The starting design is an antibody Fv that sits against a largely helical surface of a DUF488 domain-containing protein from Methanosarcinales, using both its heavy chain (HC) and light chain (LC).

Target sequence: MLKETYLAKMKQTGKENPDAAFIVVTRSAGHLLSPSWKLLNDYKDGRIDWAQYTERFRREMDCDLCRSEMKRIWDLSQTKDVYLVCFEKDGENCHRHILMGMMVERFGRQDIDRR

Starting design: VH: DVQLQESGPSLVKPSQTLSLTCSVTGDSIDYNSWSWIRKFPGNRLEYMGYVFFDDETGYNPSLKSRISITRDTSKNQYYLDLNSVTTEDTATYYCANYPGYYWGQGTLVTVSA VL: DIVLTQSPATLSVTPGNSVSLSCRASQSVDLGLHWYQQKSHESPRLLIKFASILESGIPSRFSGSGSGTDFTLSINSVETEDFGMYFCQQTEEENPTFGGGTKLEIK

Predicted starting complex, target first:
């Protein structure tokens, strides 16, 4: 099942879920599914708002390597719990929420309410 | 298993360009991000810079006018060019993944007349 | 640039005793602080990432704590293979930096 947590809680979440996979999706970790430093700094410096950040991040994730990595993570999440991890706490704006939405849109459209 | 191997000259003359290659096996350079880090005599580490999977680069400000990091995905290699070297650039040079979780063996480069 | 100050520069310890190594950042790095070990004639080895997450294959006698500006690497019951250099590194901002290192040596 695809889930999310944050770095400060990751150790506790790992103890509660010993068989789960944890994927740190931050630029500081060098992960493929992370915002560029330019995008991060534009947002942190107030040059763009969250709506603009979201639109740019979706465009950054629009590459073959990104789609393949999202598919790999989605497929793994069908066999075990997989947590996307970044710095921002629960309820804060974070690209992990955008990634969750993108993967559900692309791969989760087989639910009964798709009629 | 991922392996990184540095290659290049062990001796470079002052004012020349130091050029090093990192060959990566066991992983695709496309999917990961890569670093150059050096260790000076006296055990000081300096992070030199990185190239990300999307070609975003970042360089240590102290080196920014002299450094270039590039990659060639068809060869599964990435490169360091350090221009206008001095004896102060004598160090062991390491390639590593970003931000430095696993490292090559290192190569000693001496800058001497 | 974020400056990382490690102390002490040299720490002498009898095997079996416990030690703590300090890393202090010039400004907050949140949890973006990592610890490395480097023995003579070896490449650095990651011990701890994001302040407290033990890297796979690293003995449980190693632990990390702290956030913001003050960080500690602890080694419970130091073993002879633990002697060498220890470095902290921050990745909070675009330009990662290393601390100056702590040498752990036999007393």
């Amino acid at each position: 099942m695809l889930k999310e947590t944050y770095l400060a809680k990751m150790k506790q979440t790992g103890k509660e879920n010993p068989d789960a996979a944890f994927i740190v999706v931050t630029r500081s970790a060098g992960h493929l599914l992370s915002p560029s430093w330019k995008l991060l700094n534009d947002y942190k410096d107030g040059r763009i708002d969250w709506a603009q950040y979201t639109e740019r991040f979706r465009r950054e994730m629009d590459c073959d390597l990104c789609r393949s990595e999202m598919k790999r993570i989605w497929d793994l999440s069908q066999t075990k719990d997989v947590y996307l991890v970044c710095f921002e706490k629960d309820g804060e704006n974070c690209h992990r929420h955008i990634l969750m939405g993108m993967m559900v849109e692309r791969f989760g459209r087989q639910d009964i309410d798709r009629r | 298993d991922v392996q990184l191997q540095e290659s290049g000259p062990s001796l470079v003359k002052p004012s020349q360009t130091l050029s090093l290659t990192c060959s990566v096996t066991g992983d695709s350079i496309d999917y990961n991000s890569w670093s150059w880090i050096r260790k000076f005599p006296g055990n000081r580490l300096e992070y030199m810079g990185y190239v990300f999977f999307d070609d975003e680069t970042g360089y240590n400000p102290s080196l920014k006018s002299r450094i270039s990091i590039t990659r060639d995905t068809s060869k599964n290699q990435y490169y360091l060019d350090l221009n206008s070297v001095t004896t102060e650039d004598t160090a062991t040079y390491y390639c590593a993944n970003y931000p430095g979780y696993y490292w090559g063996q290192g190569t000693l480069v001496t800058v001497s007349a | 640039d974020i400056v990382l100050t490690q102390s002490p520069a040299t720490l002498s310890v009898t095997p079996g005793n416990s030690v703590s190594l300090s890393c202090r950042a010039s400004q907050s790095v949140d949890l973006g602080l990592h610890w490395y070990q480097q023995k003579s004639h070896e490449s650095p080895r990651l011990l701890i990432k994001f302040a407290s997450i033990l890297e796979s294959g690293i003995p449980s006698r190693f632990s990390g704590s702290g956030s913001g500006t003050d960080f500690t690497l602890s080694i419970n019951s130091v073993e002879t293979e633990d002697f060498g250099m220890y470095f902290c590194q921050q990745t909070e901002e675009e330009n990662p930096t290393f601390g100056g290192g702590t040498k752990l040596e036999i007393k």

Numbering is sequential along each chain. Binder residues are marked HC or LC, and unmarked residues are the target's. HC Asp54 and HC Glu56 form salt bridges with Arg27, while HC aromatic rings cover Ser28, Gly30, Leu32 and Trp37. The LC rests on a nonpolar patch around Leu7 and Phe87. All structures and binding outcomes here are computed predictions, and none has been measured.

## Trial 1

Is predicted binding better after HC F53Q+E56W and LC D30L? No, it is far worse. The mutations remove a ring that touches Leu32 and an acid paired with Arg27. Either loss could matter, but the variant cannot be placed reliably.

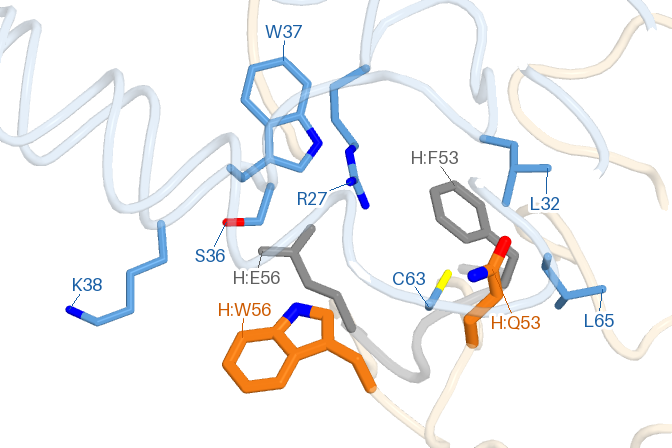
HC E56W+F53Q laid onto the earlier pose, with old side chains gray, new ones orange, and target residues including Arg27, Leu32 and Trp37 blue. These views use one predicted model apiece and draw its polar contacts as dashes; only those that persist from model to model count as bonds in the text.

## Trial 2

Would you agree that HC D54W with LC I53V improves on the start? The prediction disagrees, and it is much worse. Tryptophan cannot keep the salt bridge to Arg27, and valine shortens the side chain against Met10. With no dependable pose, the cause stays uncertain.

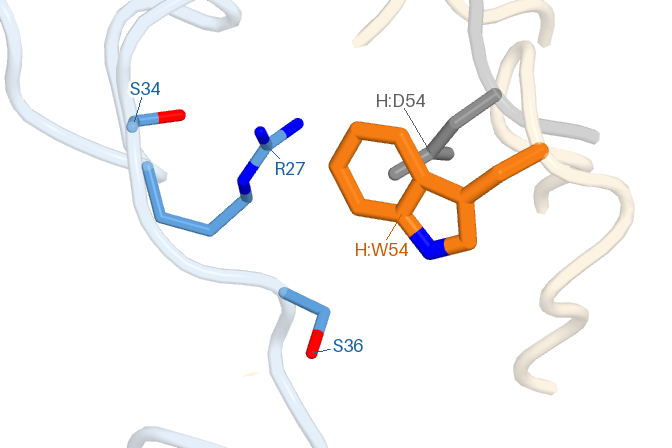
HC D54W near target Arg27, Ser34 and Ser36.

## Trial 3

Is HC Y31R with LC L31M a gain, a loss or neutral? It is a predicted gain, and both are carried forward. HC Arg31 keeps Leu65 but loses Leu32. LC Met31 keeps Leu7 and trades Ala8 for Phe87. Flexible methionine may suit this nonpolar patch, though neither mutation is tested alone.

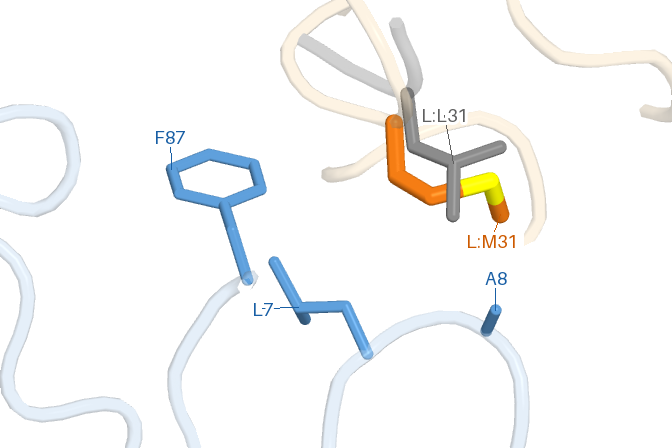
LC L31M near target Leu7, Ala8 and Phe87.

## Trial 4

Does binding improve with HC F53H+Y98L and LC I53K? No, it is modelled as worse. HC His53 keeps Leu32 but leaves Arg27 and His31. HC Leu98 loses tyrosine's hydrogen bond to the Ser28 backbone and most of its packing. LC Lys53 still meets Met10, but the HC Asp54 salt bridge disappears.

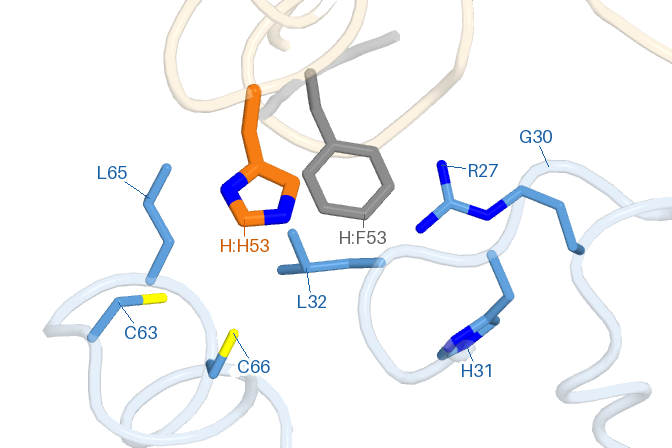
HC F53H near target Arg27, His31 and Leu32.

## Trial 5

Is it fair to say HC R31P+Y98L beats the best design so far? No, predicted binding falls. HC Pro31 gives up Leu65, and HC Leu98 only grazes Ser28 through Gly30. Neighbouring rings also lose contacts, suggesting looser packing overall.

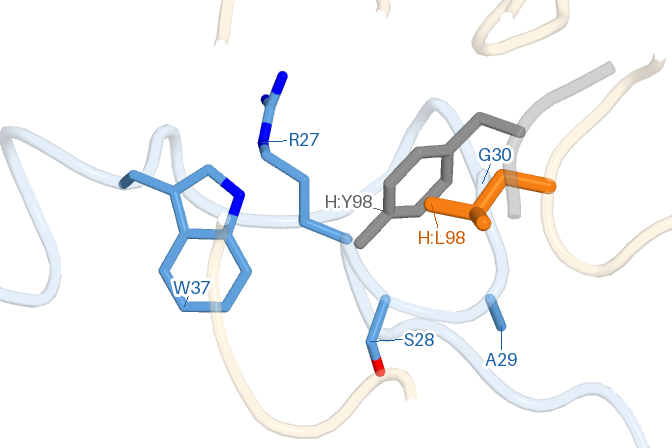
HC Y98L near target Ser28, Ala29 and Gly30.

## Trial 6

Would you call HC F53P+Y98Q with LC G32S a gain, a loss or neutral? It is a large predicted loss. HC Pro53 retains only Leu32, HC Gln98 loses the Ser28 hydrogen bond, and LC Ser32 adds little. The HC Asp54 salt bridge also goes, and HC Arg31 approaches Arg72, which may repel it.

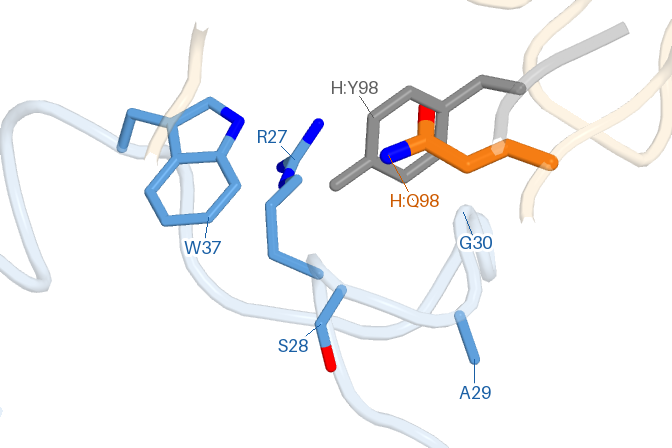
HC Y98Q near target Ser28, Ala29 and Gly30.

## Trial 7

Is binding better after HC R31P+Y98N and LC E94K, or not? It is computed to be far worse. The replaced side chains touch Leu65, Ser28 through Gly30, and Trp37 and Asn41, respectively. No trustworthy pose shows what the new ones do.

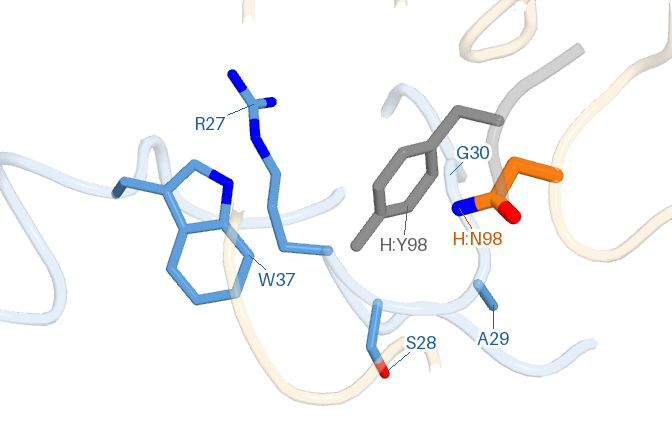
HC Y98N near target Ser28, Ala29 and Gly30.

## Trial 8

Does the claim that HC F52M+Y98S binds better hold up? No, the prediction is worse. HC Met52 keeps Arg27 but loses Trp37, and HC Ser98 seems too short to replace tyrosine's packing and hydrogen bond at Ser28.

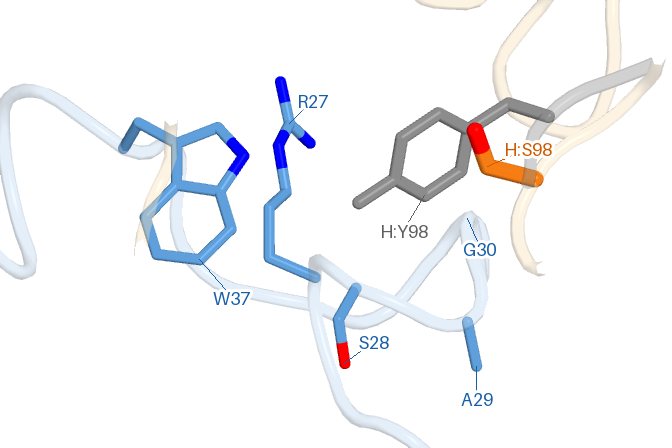
HC Y98S near target Ser28, Ala29 and Gly30.

## Trial 9

Does HC S33Q+D54R with LC S52N gain, lose or stay level? It gains in predicted binding and becomes the best design so far. The longer HC Gln33 hydrogen-bonds to Arg27, while HC Arg54 exchanges the Arg27 salt bridge for a hydrogen bond to the Glu60 backbone. LC Asn52 just brushes Lys11. Nearby, HC Asn32 bonds to the Leu32 backbone and HC Phe53 shifts onto Cys66. Together, these contacts may outweigh those lost.

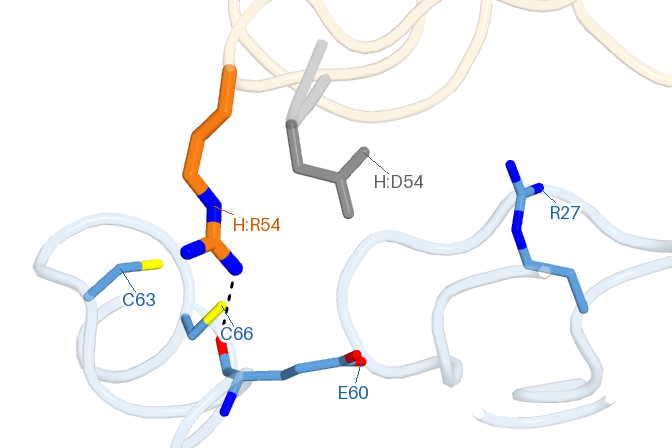
HC D54R near target Arg27, Glu60 and Cys66.

## Trial 10

Is binding stronger after HC P99D and LC N52R? No, it is predicted to weaken. HC Asp99 loses proline's packing against Ala29, whose methyl group offers a charge no partner, and LC Arg52 only skims Ala8. The hydrogen bond to the Leu32 backbone also goes.

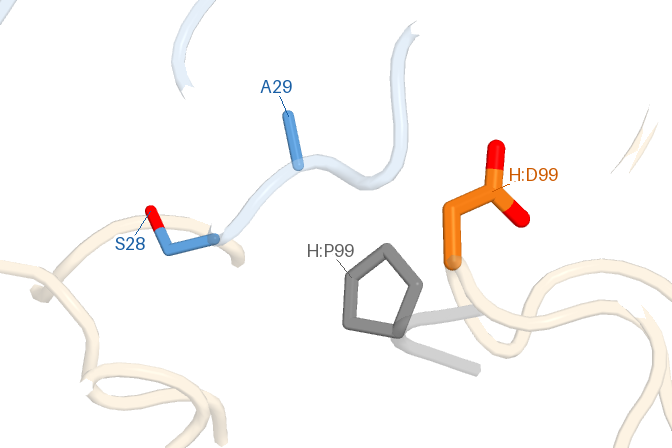
HC P99D near target Ser28 and Ala29.

## Trial 11

Would you agree that LC G32R+N52R makes a better binder? The prediction says it is worse. LC Arg32 adds packing against Ser28 and Phe87, but LC Arg52 finds no steady partner. LC Asp30 loses Phe87 and HC Asn32 loses its Leu32 bond, so the added bulk may unsettle existing contacts.

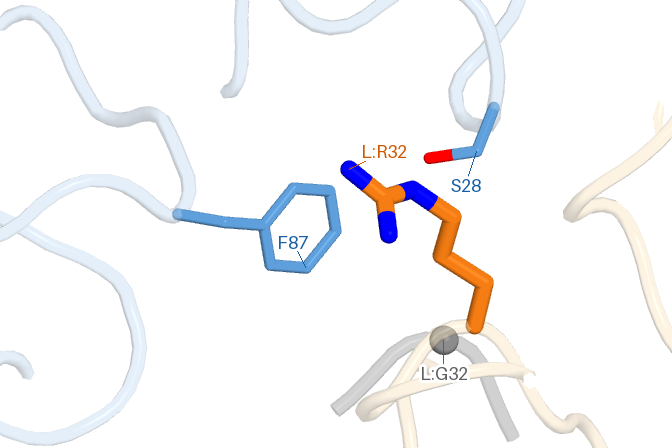
LC G32R near target Ser28 and Phe87.

## Trial 12

Is HC Y50F+Y98L a gain, a loss or neutral? It is roughly neutral in predicted binding and is not kept. HC Phe50 still meets Trp37, while HC Leu98 largely withdraws from Ser28 through Gly30. New contacts from HC Glu56 to Ser36 and the Trp37 backbone may compensate.

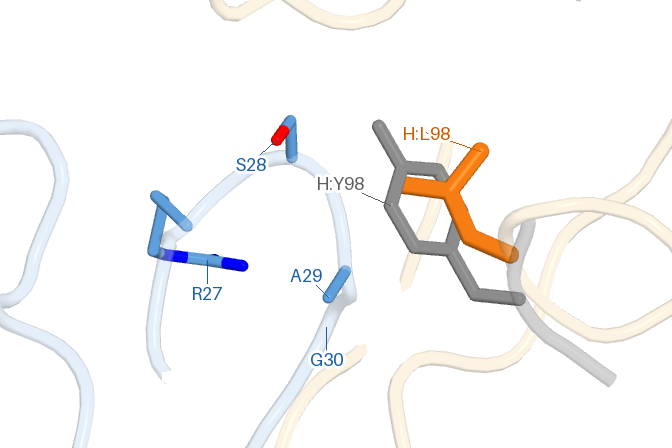
HC Y98L near target Arg27, Ser28, Ala29 and Gly30.

## Trial 13

Does binding improve with LC D30N+M31H+N52S? No, it is modelled as worse. LC Asn30 keeps Phe87, and LC Ser52 has no lasting contact. LC His31 loses Leu7 and Ala8, perhaps because a rigid, polar ring suits them less than methionine does.

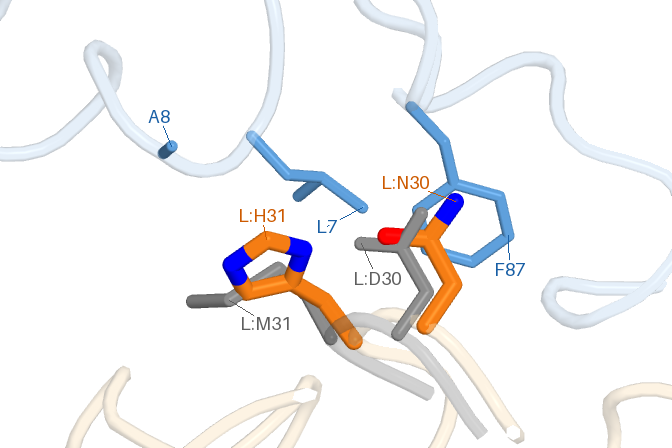
LC M31H+D30N near target Leu7, Ala8 and Phe87.

## Trial 14

Can HC F52S+R54Q be called an improvement? No, computed binding drops. HC Ser52 surrenders the ring's broad packing across Arg27, Gly30, His31 and Leu32, and HC Gln54 loses the Glu60 backbone bond. Either could explain the decline.

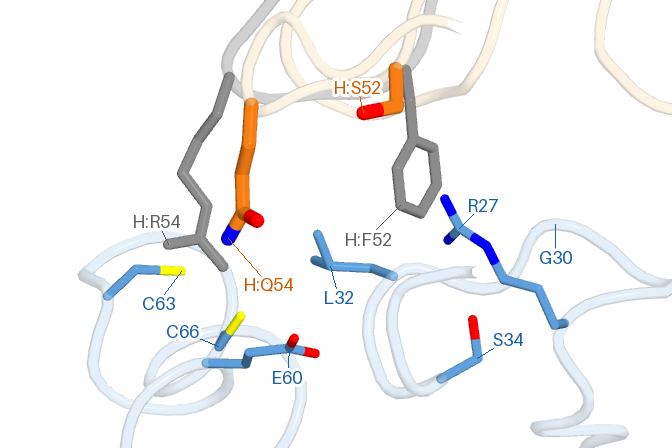
HC F52S+R54Q near target Arg27, Leu32 and Glu60.

## Trial 15

Would you class HC N32D+Y50K with LC T91I as a gain, a loss or neutral? It is a large predicted loss. HC Asp32 drops the Leu32 backbone bond, and HC Lys50 scarcely reaches Trp37. LC Ile91 bonds to Ser28 through its own backbone but lacks threonine's packing there. The bond from HC Gln33 to Arg27 also goes.

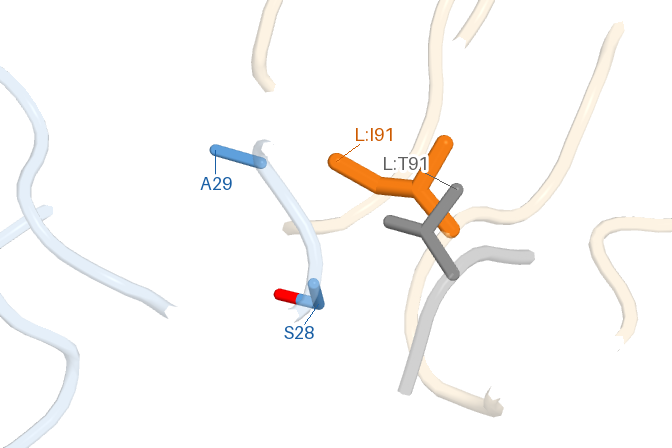
LC T91I near target Ser28 and Ala29.

## Trial 16

Is binding better after HC R31Y and LC D30N+M31L? No, the prediction is far worse. LC Asn30 loses Phe87 and LC Ile53 loses Lys11, yet HC Tyr31 lies against Leu65 and LC Leu31 keeps methionine's partners. The contacts do not explain so large a drop.

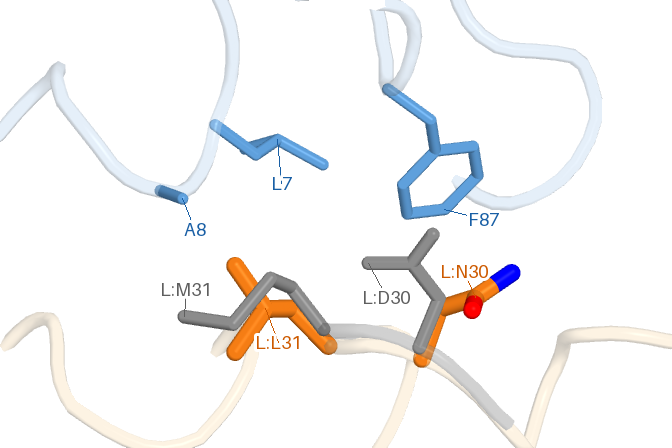
LC M31L+D30N near target Leu7, Ala8 and Phe87.

## Trial 17

Would you agree that HC D30T with LC E92K beats the best design so far? Yes, it is predicted to bind better, and both are kept. HC Thr30 eases off Leu65, and LC Lys92 keeps Phe87 while sitting near the like-charged Lys44. Neither looks helpful locally, so the benefit may come from new hydrogen bonds elsewhere: HC Tyr50 to Arg27, and HC Tyr98 and LC Thr91 to Ser28.

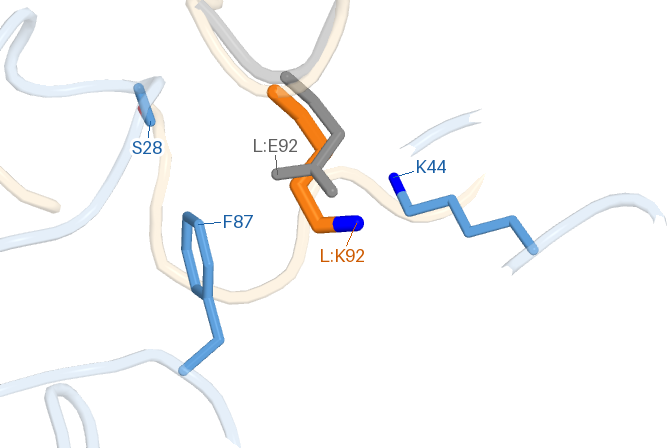
LC E92K near target Ser28, Lys44 and Phe87.

## The final design

Which design is best overall? It is the one from trial 17, predicted to bind far better than the start. It carries HC D30T+Y31R+S33Q+D54R and LC L31M+S52N+E92K.

Final design: VH: DVQLQESGPSLVKPSQTLSLTCSVTGDSITRNQWSWIRKFPGNRLEYMGYVFFRDETGYNPSLKSRISITRDTSKNQYYLDLNSVTTEDTATYYCANYPGYYWGQGTLVTVSA VL: DIVLTQSPATLSVTPGNSVSLSCRASQSVDMGLHWYQQKSHESPRLLIKFANILESGIPSRFSGSGSGTDFTLSINSVETEDFGMYFCQQTKEENPTFGGGTKLEIK

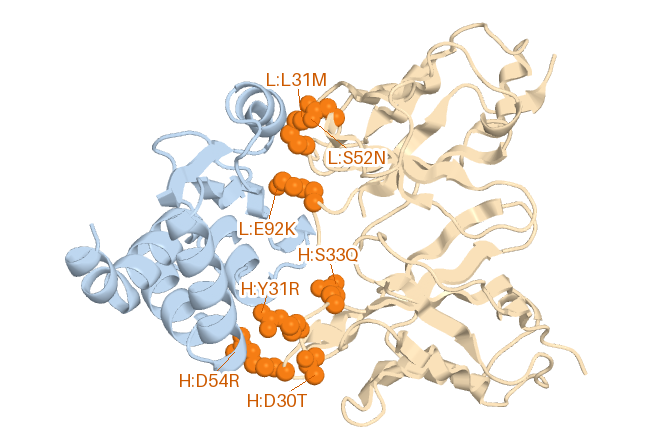
The final complex, with the target pale blue, the binder pale orange and side chains that differ from the start as orange spheres.

What does this target want from a binder? The predictions favor hydrogen bonds and aromatic packing around Arg27 through Leu32, though every trial combines mutations, so single-position preferences are inferences. Arg27 takes polar partners in HC Gln33 and HC Tyr50 and an acid in HC Glu56, while Ser28 pairs with LC Thr91 and HC Tyr98. HC Phe52 and HC Phe53 cover Leu32. Long basic side chains extend the interface, with HC Arg31 reaching Glu69 and HC Arg54 the Glu60 backbone. Around Leu7 and Met10, the favored side chains are nonpolar: LC Met31, LC Phe50 and LC Ile53.

What is best avoided? The predictions disfavor variants that replace either HC Phe52 or HC Phe53, put a charge in place of HC Tyr50 or HC Pro99, or bring arginine to LC positions 32 and 52. HC Tyr98 is worth keeping, although one combination tolerates leucine there.